# An antibody Fv against ribosomal protein bS20

The surface covered by this binder lies on small ribosomal subunit protein bS20 from Eubacteriales. It comprises the end of one helix, the short loop after it, and the C-terminal helix out to the tip of the chain. Small and nonpolar side chains sit here among both acidic and basic ones. All structures and effects described below are predictions from a model, and none has been checked by experiment.

Target sequence: MANIKSAKKRIKVIDKKTAQNRRIKENLKKILKDYNQTLASGDLEAAAEKRTLAEKALKKAASRHTISKQSANRKVSQITRKLNAAKAAE

Starting antibody Fv: VH: EVQLVESGGGLVQPGGSLRLSCVASGLTFSGGYVSWVRQAPGKGLEWVSAIRLYRGSTYYSDSVKGRFTISRDSSMNTLYLQMDSLRVEDTAVYFCARAIISFLGDTVKPSFNLLYWGQGTLVTVSS VL: QSVVTQPPSVSAAPGQKVTISCSGGSFGSVYNSASWYQQLPGTAPKLLIYDNNKRASGIPDRFSGSKSGTSATLDITGLQTGDEADYYCGTNGSSPDTGVFGGGTKLTVL

Predicted starting complex, target first:
């Protein structure tokens, strides 16, 4: 009796967290796609602004445990290296 | 937003000269890869010339080497195509086009992916 | 001196799929990527596909590209009458700093 009610409550919490994590991951995907498209266009000033937005979103997702801190740091390093490579090639 | 606008086309006799201009807004010509591409009436696209803006290196198709010169003005808003010793077969619409920056891993690779195009300017070489 | 070959024309009915191919030895290098351009009558070319298979911004997903061996392909599904245009492939020429286009393919939508 008590185990069934407790299990239903735990299932609802898991479902809410799963849905929230899915939204955060989709938002990260959009931000990173927008950054990469802006970088590819050669608009390096706008790309630098979008790199900063992507860094903030990655760090926020890591603080919420949607992605690992190590994964977020790797991704921030990657997008920063690409911007610097584009600036150097210009 | 990025715009490229070509100008300087017109009617010229064989052996004559023209200078085409490409004016950029939204981006400068301080870096990147920019091409001139032409299209003869009823024909396909033909790559003509390019510049790697950071290094200032210039490149030409065999059909125009020694006759055409691509350059950039000091303000870095305008590219030129100086066309000398013009021939009837140079008759075409001339487009200015700027490439996407492409990557292999975390390094920039040279690639021929022209994202931004102007409207073109018509050059007619006829007696 | 790179040569890139395309079929001169293709046709299909609305709603169908077409595939346009480009062939050339330049596609054998990992550093030489394919690009695809649409040119509607009386307009400048428009980039559809870059880096072999990436869609340019605003290009619907019924346009797709690939590169394999010494060839590249553009696939167009769900053909519409507005897709009737000339299509060009492009890649690096004899060096990474030069370019070359295929001869173009006229797509007719019947």
């Amino acid at each position: 009796m008590a185990n069934i009610k407790s299990a239903k409550k735990r299932i609802k919490v898991i479902d809410k967290k799963t849905a929230q994590n899915r939204r955060i991951k989709e938002n990260l995907k959009k931000i990173l796609k927008d950054y990469n498209q802006t970088l590819a266009s050669g608009d390096l000033e706008a790309a630098a602004e979008k790199r900063t937005l992507a860094e903030k979103a990655l760090k926020k997702a890591a603080s919420r445990h949607t992605i690992s801190k190590q994964s977020a740091n790797r991704k921030v390093s990657q997008i920063t290296r690409k911007l610097n490579a584009a600036k150097a090639a210009e | 937003e990025v715009q490229l606008v070509e100008s300087g086309g017109g009617l010229v006799q064989p052996g004559g000269s023209l200078r085409l201009s490409c004016v950029a807004s939204g981006l400068t010509f301080s870096g990147g890869y920019v091409s001139w591409v032409r299209q003869a009436p009823g024909k396909g696209l033909e790559w003509v010339s390019a510049i790697r803006l950071y290094r200032g290196s210039t490149y030409y198709s065999d059909s125009v080497k020694g006759r055409f010169t691509i350059s950039r003005d000091s303000s870095m808003n305008t590219l030129y195509l100086q066309m000398d010793s013009l021939r009837v077969e140079d008759t075409a619409v001339y487009f200015c086009a700027r490439a996407i920056i492409s990557f292999l891993g975390d390094t920039v690779k040279p690639s021929f992916n022209l994202l931004y195009w102007g409207q073109g300017t018509l050059v007619t070489v006829s007696s | 001196q790179s040569v890139v070959t395309q079929p001169p024309s293709v046709s299909a009915a609305p709603g169908q799929k077409v595939t346009i191919s480009c062939s050339g030895g330049s596609f054998g290098s990992v550093y030489n990527s394919a690009s695809w351009y649409q040119q509607l009558p009386g307009t400048a070319p428009k980039l559809l596909i870059y880096d072999n298979n990436k869609r340019a911004s605003g290009i619907p997903d019924r346009f797709s590209g690939s590169k394999s061996g010494t060839s590249a392909t553009l696939d167009i599904t769900g053909l519409q009458t507005g897709d009737e245009a000339d299509y060009y492939c492009g890649t690096n020429g004899s060096s990474p700093d030069t370019g070359v286009f295929g001869g173009g393919t006229k797509l007719t939508v019947l």

Binder residues are labelled HC (heavy chain) or LC (light chain), and unlabelled residues belong to the target. Numbering is sequential along each chain rather than following an antibody scheme. Each variant is built on and compared with the reference, the best design up to that point, which is initially the starting Fv.

## CDR-H3 and its neighbours against the helices

The first variant combines HC S30D and HC G105Y, at positions that only graze E90 and K82, respectively. The pair is expected to hurt greatly. No reliable binding pose emerges, so explanations are tentative: the aspartate may be repelled by E90, or the tyrosine may not fit where glycine did.

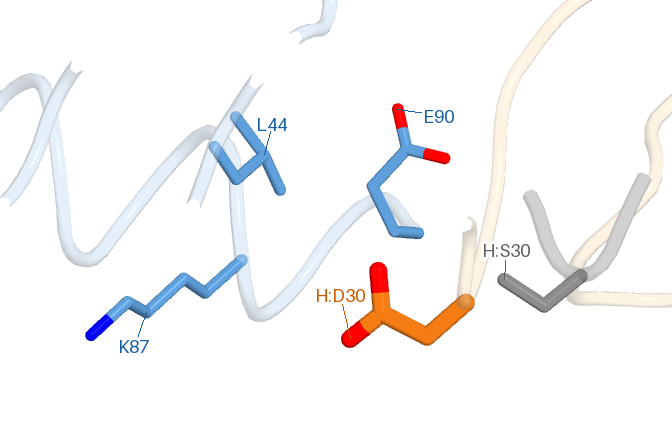
HC S30D overlaid on the reference pose near L44, K87 and E90, with the old side chain gray, the new one orange and target residues blue. Here and below, any dashes link polar atoms that lie close in one sampled model; a bond that most other predictions lack is treated as absent in the text.

HC F103T replaces a ring resting on L39 and K82, while HC L115P replaces a leucine lying against S41. A large loss is expected, and the complex cannot be modelled with confidence. Threonine probably covers too little nonpolar surface, and proline may distort the base of CDR-H3.

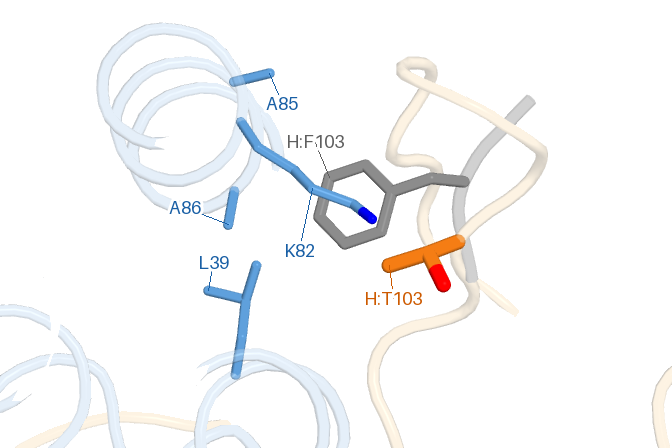
HC F103T beside L39, K82, A85 and A86.

Next come HC R98Y and HC I101M. The arginine lightly touches S41 and E90; the isoleucine contacts A40 and G42 and shares a backbone hydrogen bond with A40. Together the mutations are expected to hurt, and the pose becomes uncertain. Methionine could form the same backbone bond, but may support it less well than a stiffer, branched residue.

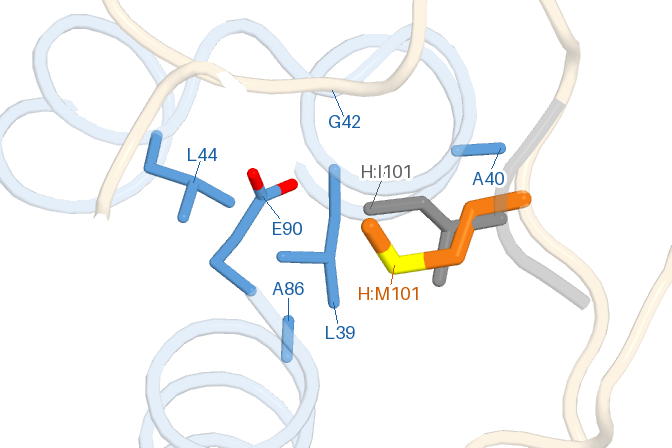
HC I101M with L39, A40, G42 and A86.

HC I100V shortens a side chain that sits on A40, and HC F103L removes the ring from L39 and K82. Conservative as they look, these mutations are expected to hurt badly. The model finds no dependable pose, which suggests that size and shape matter as well as hydrophobicity in at least one position.

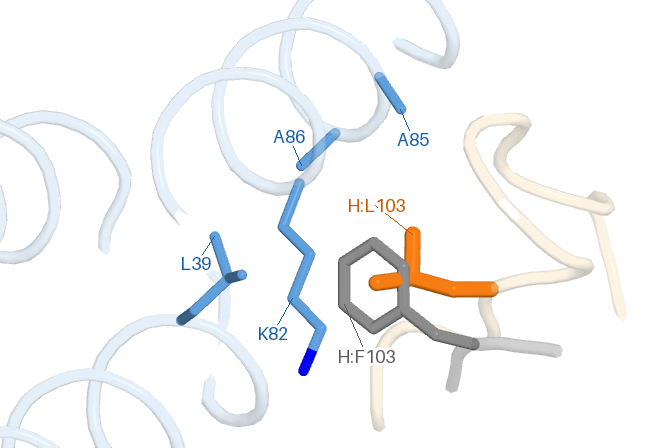
HC F103L near L39, K82 and A86.

HC D106Y replaces the salt-bridge partner of R81, and HC V108L enlarges a residue lying on A85 and A89. This variant is expected to hurt. The tyrosine hydrogen-bonds to Q78 and leans on Q78, R81 and K82, while the leucine retains A89 alone. The added contacts apparently do not offset the lost charge pair, the altered fit over the alanines, or both.

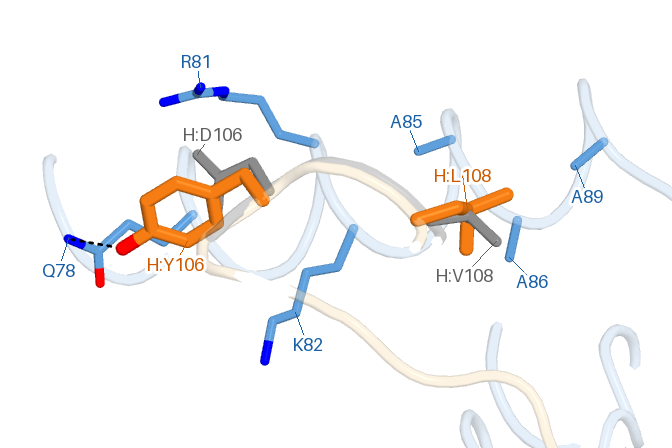
HC D106Y and HC V108L along Q78, R81, K82, A85 and A89.

HC F103L returns, again changing the contact with L39 and K82, now alongside HC G32P, at a glycine whose backbone hydrogen-bonds to E90. The combination is expected to hurt severely and yields no trustworthy pose. Proline lacks an amide hydrogen and restricts the backbone, but HC F103L could also be responsible.

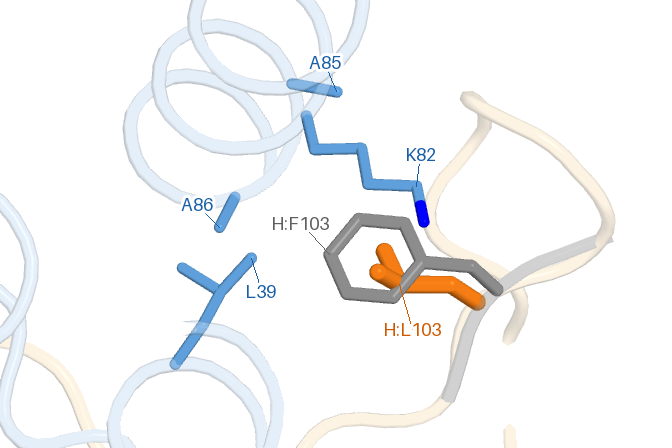
HC F103L facing L39, K82, A85 and A86.

HC G32R adds a long side chain at that E90 contact, and HC I100W places a large ring at the A40 contact. Both together are expected to hurt. The binder's placement is unclear, perhaps because one or both sites lack room for the extra bulk.

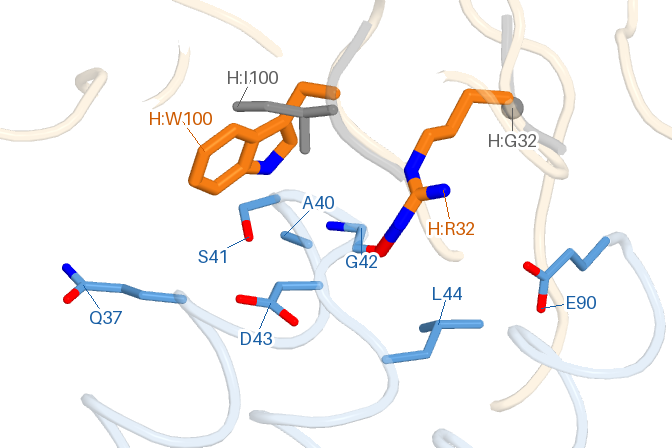
HC G32R and HC I100W around A40, S41, G42 and E90.

## The target loop and C-terminus

HC Y54F removes the hydroxyl from a ring lying against A89 and E90, and LC S57E changes a residue with no lasting target contact. These are expected to make little difference, and the reference stands. The phenylalanine keeps E90 but leaves A89, while the glutamate gains a salt bridge to K33 and a hydrogen bond to Q37. The changes may cancel, or these exposed contacts may be worth little.

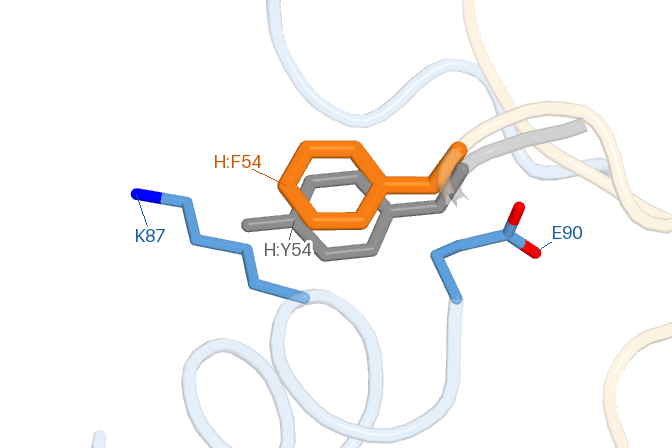
HC Y54F beside K87 and E90, with the reference overlaid on the variant's pose.

The next variant carries HC T28R, HC R55K, HC P110R and HC L115M. Of the original residues, only the leucine has a steady contact, with S41. The set is expected to help, and all four mutations enter the reference.

HC R28 forms a salt bridge with E45 and a backbone hydrogen bond to D43. HC K55 bonds to the A88 backbone and rests on E90, HC R110 bonds to the A89 backbone, and HC M115 lets go of S41. In addition, HC S30 and HC G31 bond to the backbones of L44 and G42, respectively, and HC R52 meets E90. Positive charge plausibly suits the acidic patch and the helix end, although no single mutation can be credited.

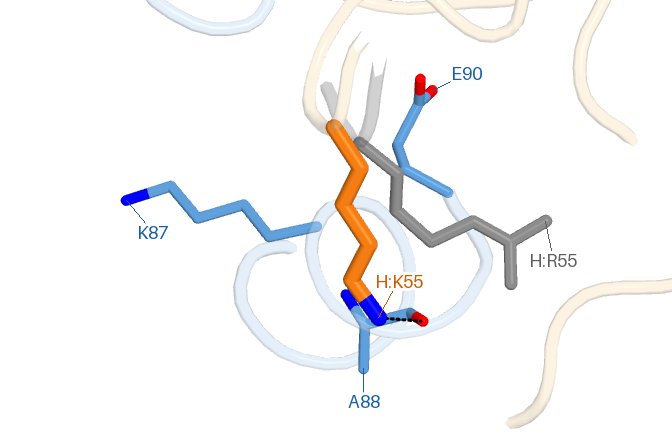
HC R55K near K87, A88 and E90, with the earlier design overlaid on the variant's pose.

HC S30P, HC G31S, HC Y54I and HC I101F follow. In the reference, the serine hydrogen-bonds to D43 and the L44 and E45 backbone, and the glycine bonds to G42. The tyrosine covers L44, K87 and E90, and the isoleucine holds A40 and G42. The group is expected to hurt. HC S31 still bonds to G42, and HC F101 extends to A86 and E90, but HC P30 disengages and HC I54 keeps only E90. HC R28 also switches from E45 to E49. Losing the serine's bonds and the tyrosine's coverage likely outweighs the gains.

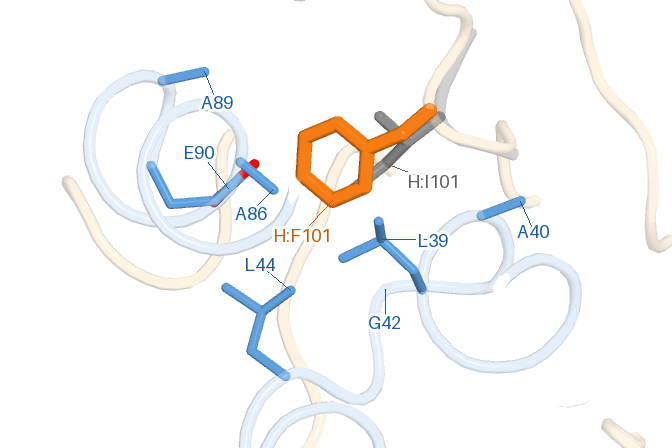
HC I101F among L39, A40, G42, A86 and E90.

HC L27Y alters a contact with S41 and D43, and HC G32P alters the backbone link to E90. With them come HC F103Y, on L39 and K82, and HC G105L, at the edge of K82. This variant is expected to hurt substantially, and no convincing complex is obtained. The proline or crowding from the larger side chains could explain it.

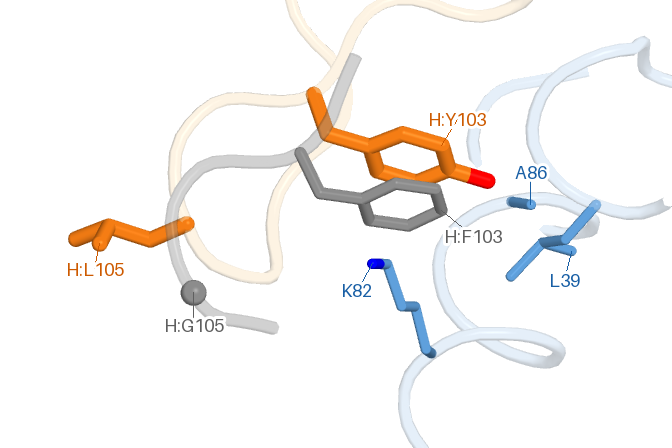
HC F103Y and HC G105L next to L39, K82 and A86.

Another variant joins HC R28H, HC G31R, HC Y54H and HC R98H. These positions respectively engage D43 and E45; G42; L44, K87 and E90; and the backbone of S41 and G42. The mutations are expected to hurt. HC R31 reaches L44, K87 and A89 in place of G42, but HC H28 loses its partners, HC H54 retains only E90, and HC H98 merely brushes S41. HC L27 and HC S30 also release D43, so a loosened hold on the target loop is a likely cause.

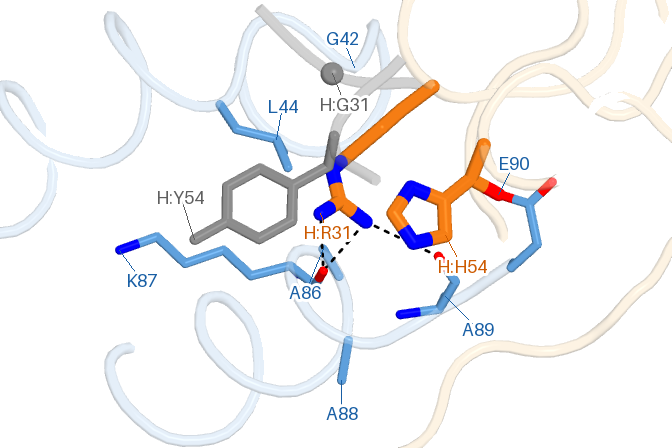
HC G31R and HC Y54H near G42, L44, K87, A89 and E90.

## The rim and centre of the heavy-chain interface

HC Y33Q and LC V30A both change residues that make no persistent contact with bS20. They are expected to help, and both are carried into the reference. Neither new residue engages the target, while HC V108 loses a contact with A86 and HC R110 its bond to A89. The contacts do not explain the gain.

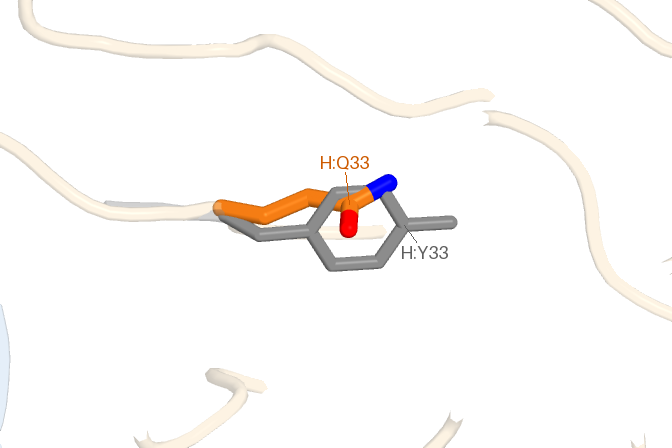
HC Y33Q, with no target residue close enough to draw.

HC G32T and HC R52G each affect a partner of E90, the glycine through its backbone and the arginine through packing. The pair is expected to hurt greatly. Both positions lose the target, the pose shifts, and HC R28 and HC S30 let go of D43. The hold on E90 may therefore help to align CDR-H1 with the target loop.

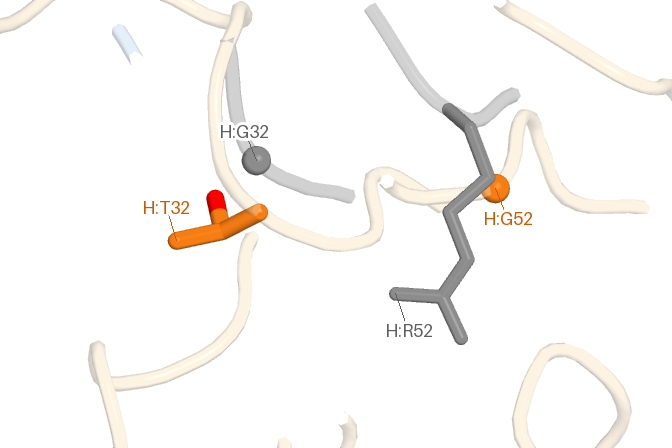
HC G32T and HC R52G, with the reference overlaid on the variant's pose and no target residue close enough to draw.

HC R98S removes an arginine bonded to the backbone of S41 and G42, and HC L104I changes a residue without a steady contact. This pair is expected to help and becomes part of the reference. The serine only skims S41, the isoleucine stays clear, and HC K55 gains a backbone hydrogen bond to E90. The arginine's bonds thus appear dispensable; a smaller side chain may let the loops settle better, though the two mutations are not separated.

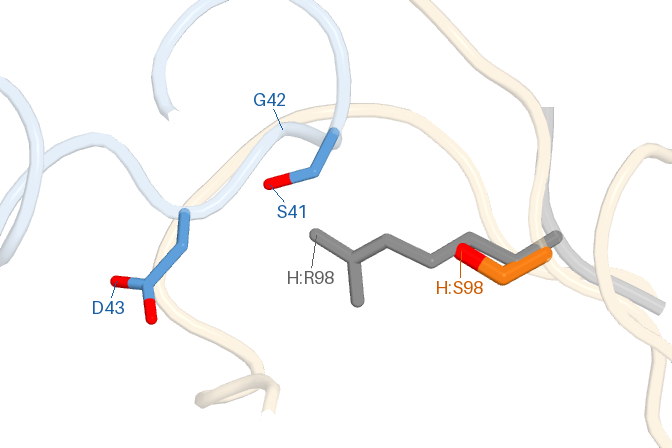
HC R98S beside S41, G42 and D43.

HC S30I, HC G32R, HC Y54G and HC A99L are introduced together. They replace the serine bonded along D43 to E45, the glycine bonded to E90, the tyrosine over L44, K87 and E90, and an alanine close to A40 and S41. The variant is expected to hurt a great deal. HC R32 engages S41 and G42 instead of E90, HC I30 and HC G54 make only glancing contacts, and HC L99 makes no stable one. HC R28 and HC G31 lose their backbone bonds too, suggesting that CDR-H1 is displaced.

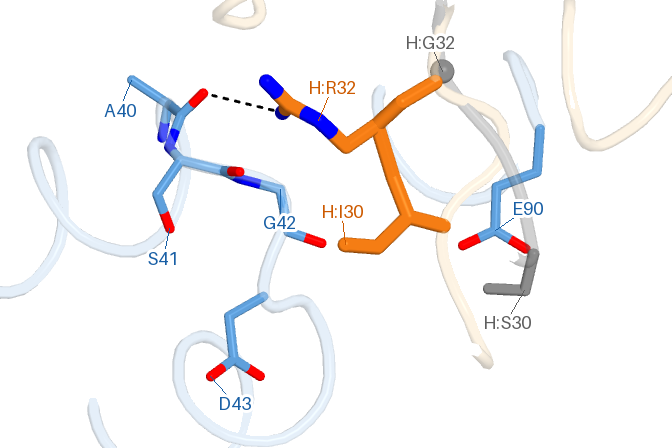
HC S30I and HC G32R near S41, G42, D43 and E90, with the reference overlaid on the variant's pose.

## Contacts along the C-terminal helix

HC G32L puts a side chain at the backbone contact with E90, and HC D106N neutralizes the partner of R81. A large loss is expected, with no well-defined pose. Every variant that replaces HC G32 fares poorly, which points to the leucine, although none tests that position alone.

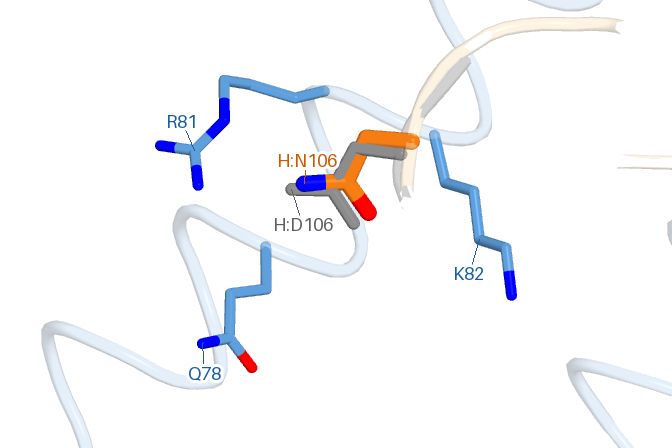
HC D106N with Q78, R81 and K82.

HC K55R changes the lysine engaging A88 and E90, while HC D106S removes the salt bridge to R81. These are expected neither to help nor to hurt appreciably, so the reference is unchanged. The arginine still bonds to E90, and the serine rests against K82. The R81 salt bridge seems inessential, unless the arginine compensates for its loss.

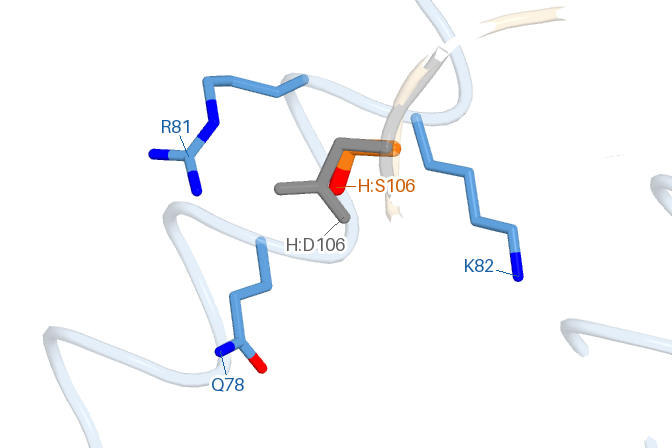
HC D106S near Q78, R81 and K82.

## The resulting interface

The best design is the reference reached with HC R98S and HC L104I. It also carries HC T28R, HC Y33Q, HC R55K, HC P110R, HC L115M and LC V30A. Its interface is modelled with confidence, and it is predicted to be a large improvement on the starting Fv.

Final sequence: VH: EVQLVESGGGLVQPGGSLRLSCVASGLRFSGGQVSWVRQAPGKGLEWVSAIRLYKGSTYYSDSVKGRFTISRDSSMNTLYLQMDSLRVEDTAVYFCASAIISFIGDTVKRSFNLMYWGQGTLVTVSS VL: QSVVTQPPSVSAAPGQKVTISCSGGSFGSAYNSASWYQQLPGTAPKLLIYDNNKRASGIPDRFSGSKSGTSATLDITGLQTGDEADYYCGTNGSSPDTGVFGGGTKLTVL

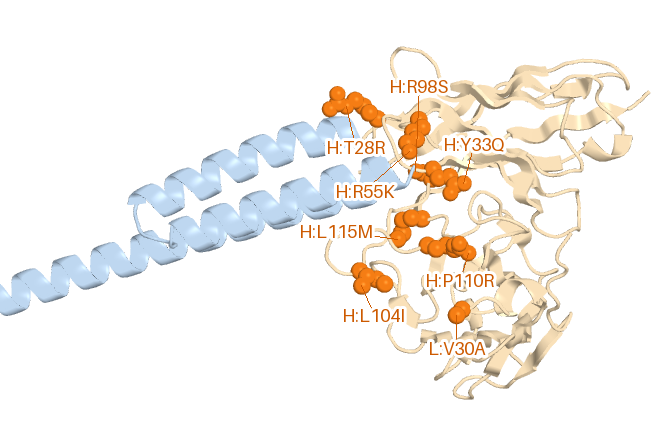
The whole complex, with the target pale blue, the binder pale orange and side chains that differ from the start as orange spheres.

The predictions favor a binder that holds both the loop around G42 and the terminal E90, though these preferences are inferred from mutations made in groups. At the loop, they favor arginine at HC 28 facing D43, E45 and E49, a small hydrogen-bonding serine at HC 30, and glycine at HC 31. Around E90, they favor glycine at HC 32, arginine at HC 52, tyrosine or phenylalanine at HC 54, and a basic residue at HC 55.

On the helices, the favored side chains are nonpolar and closely fitted: isoleucines at HC 100 and HC 101 against A40, phenylalanine at HC 103 on L39 and K82, and valine at HC 108 over A85 and A89. HC 98 accommodates a small serine, and the acid at HC 106 appears replaceable by serine.

The predictions argue against any side chain at HC 32, replacing HC F103, prolines at HC 30 or HC 32, and bulk at HC 105. They also discourage giving up the hydrogen bonds to the target loop from CDR-H1 in exchange for contacts elsewhere.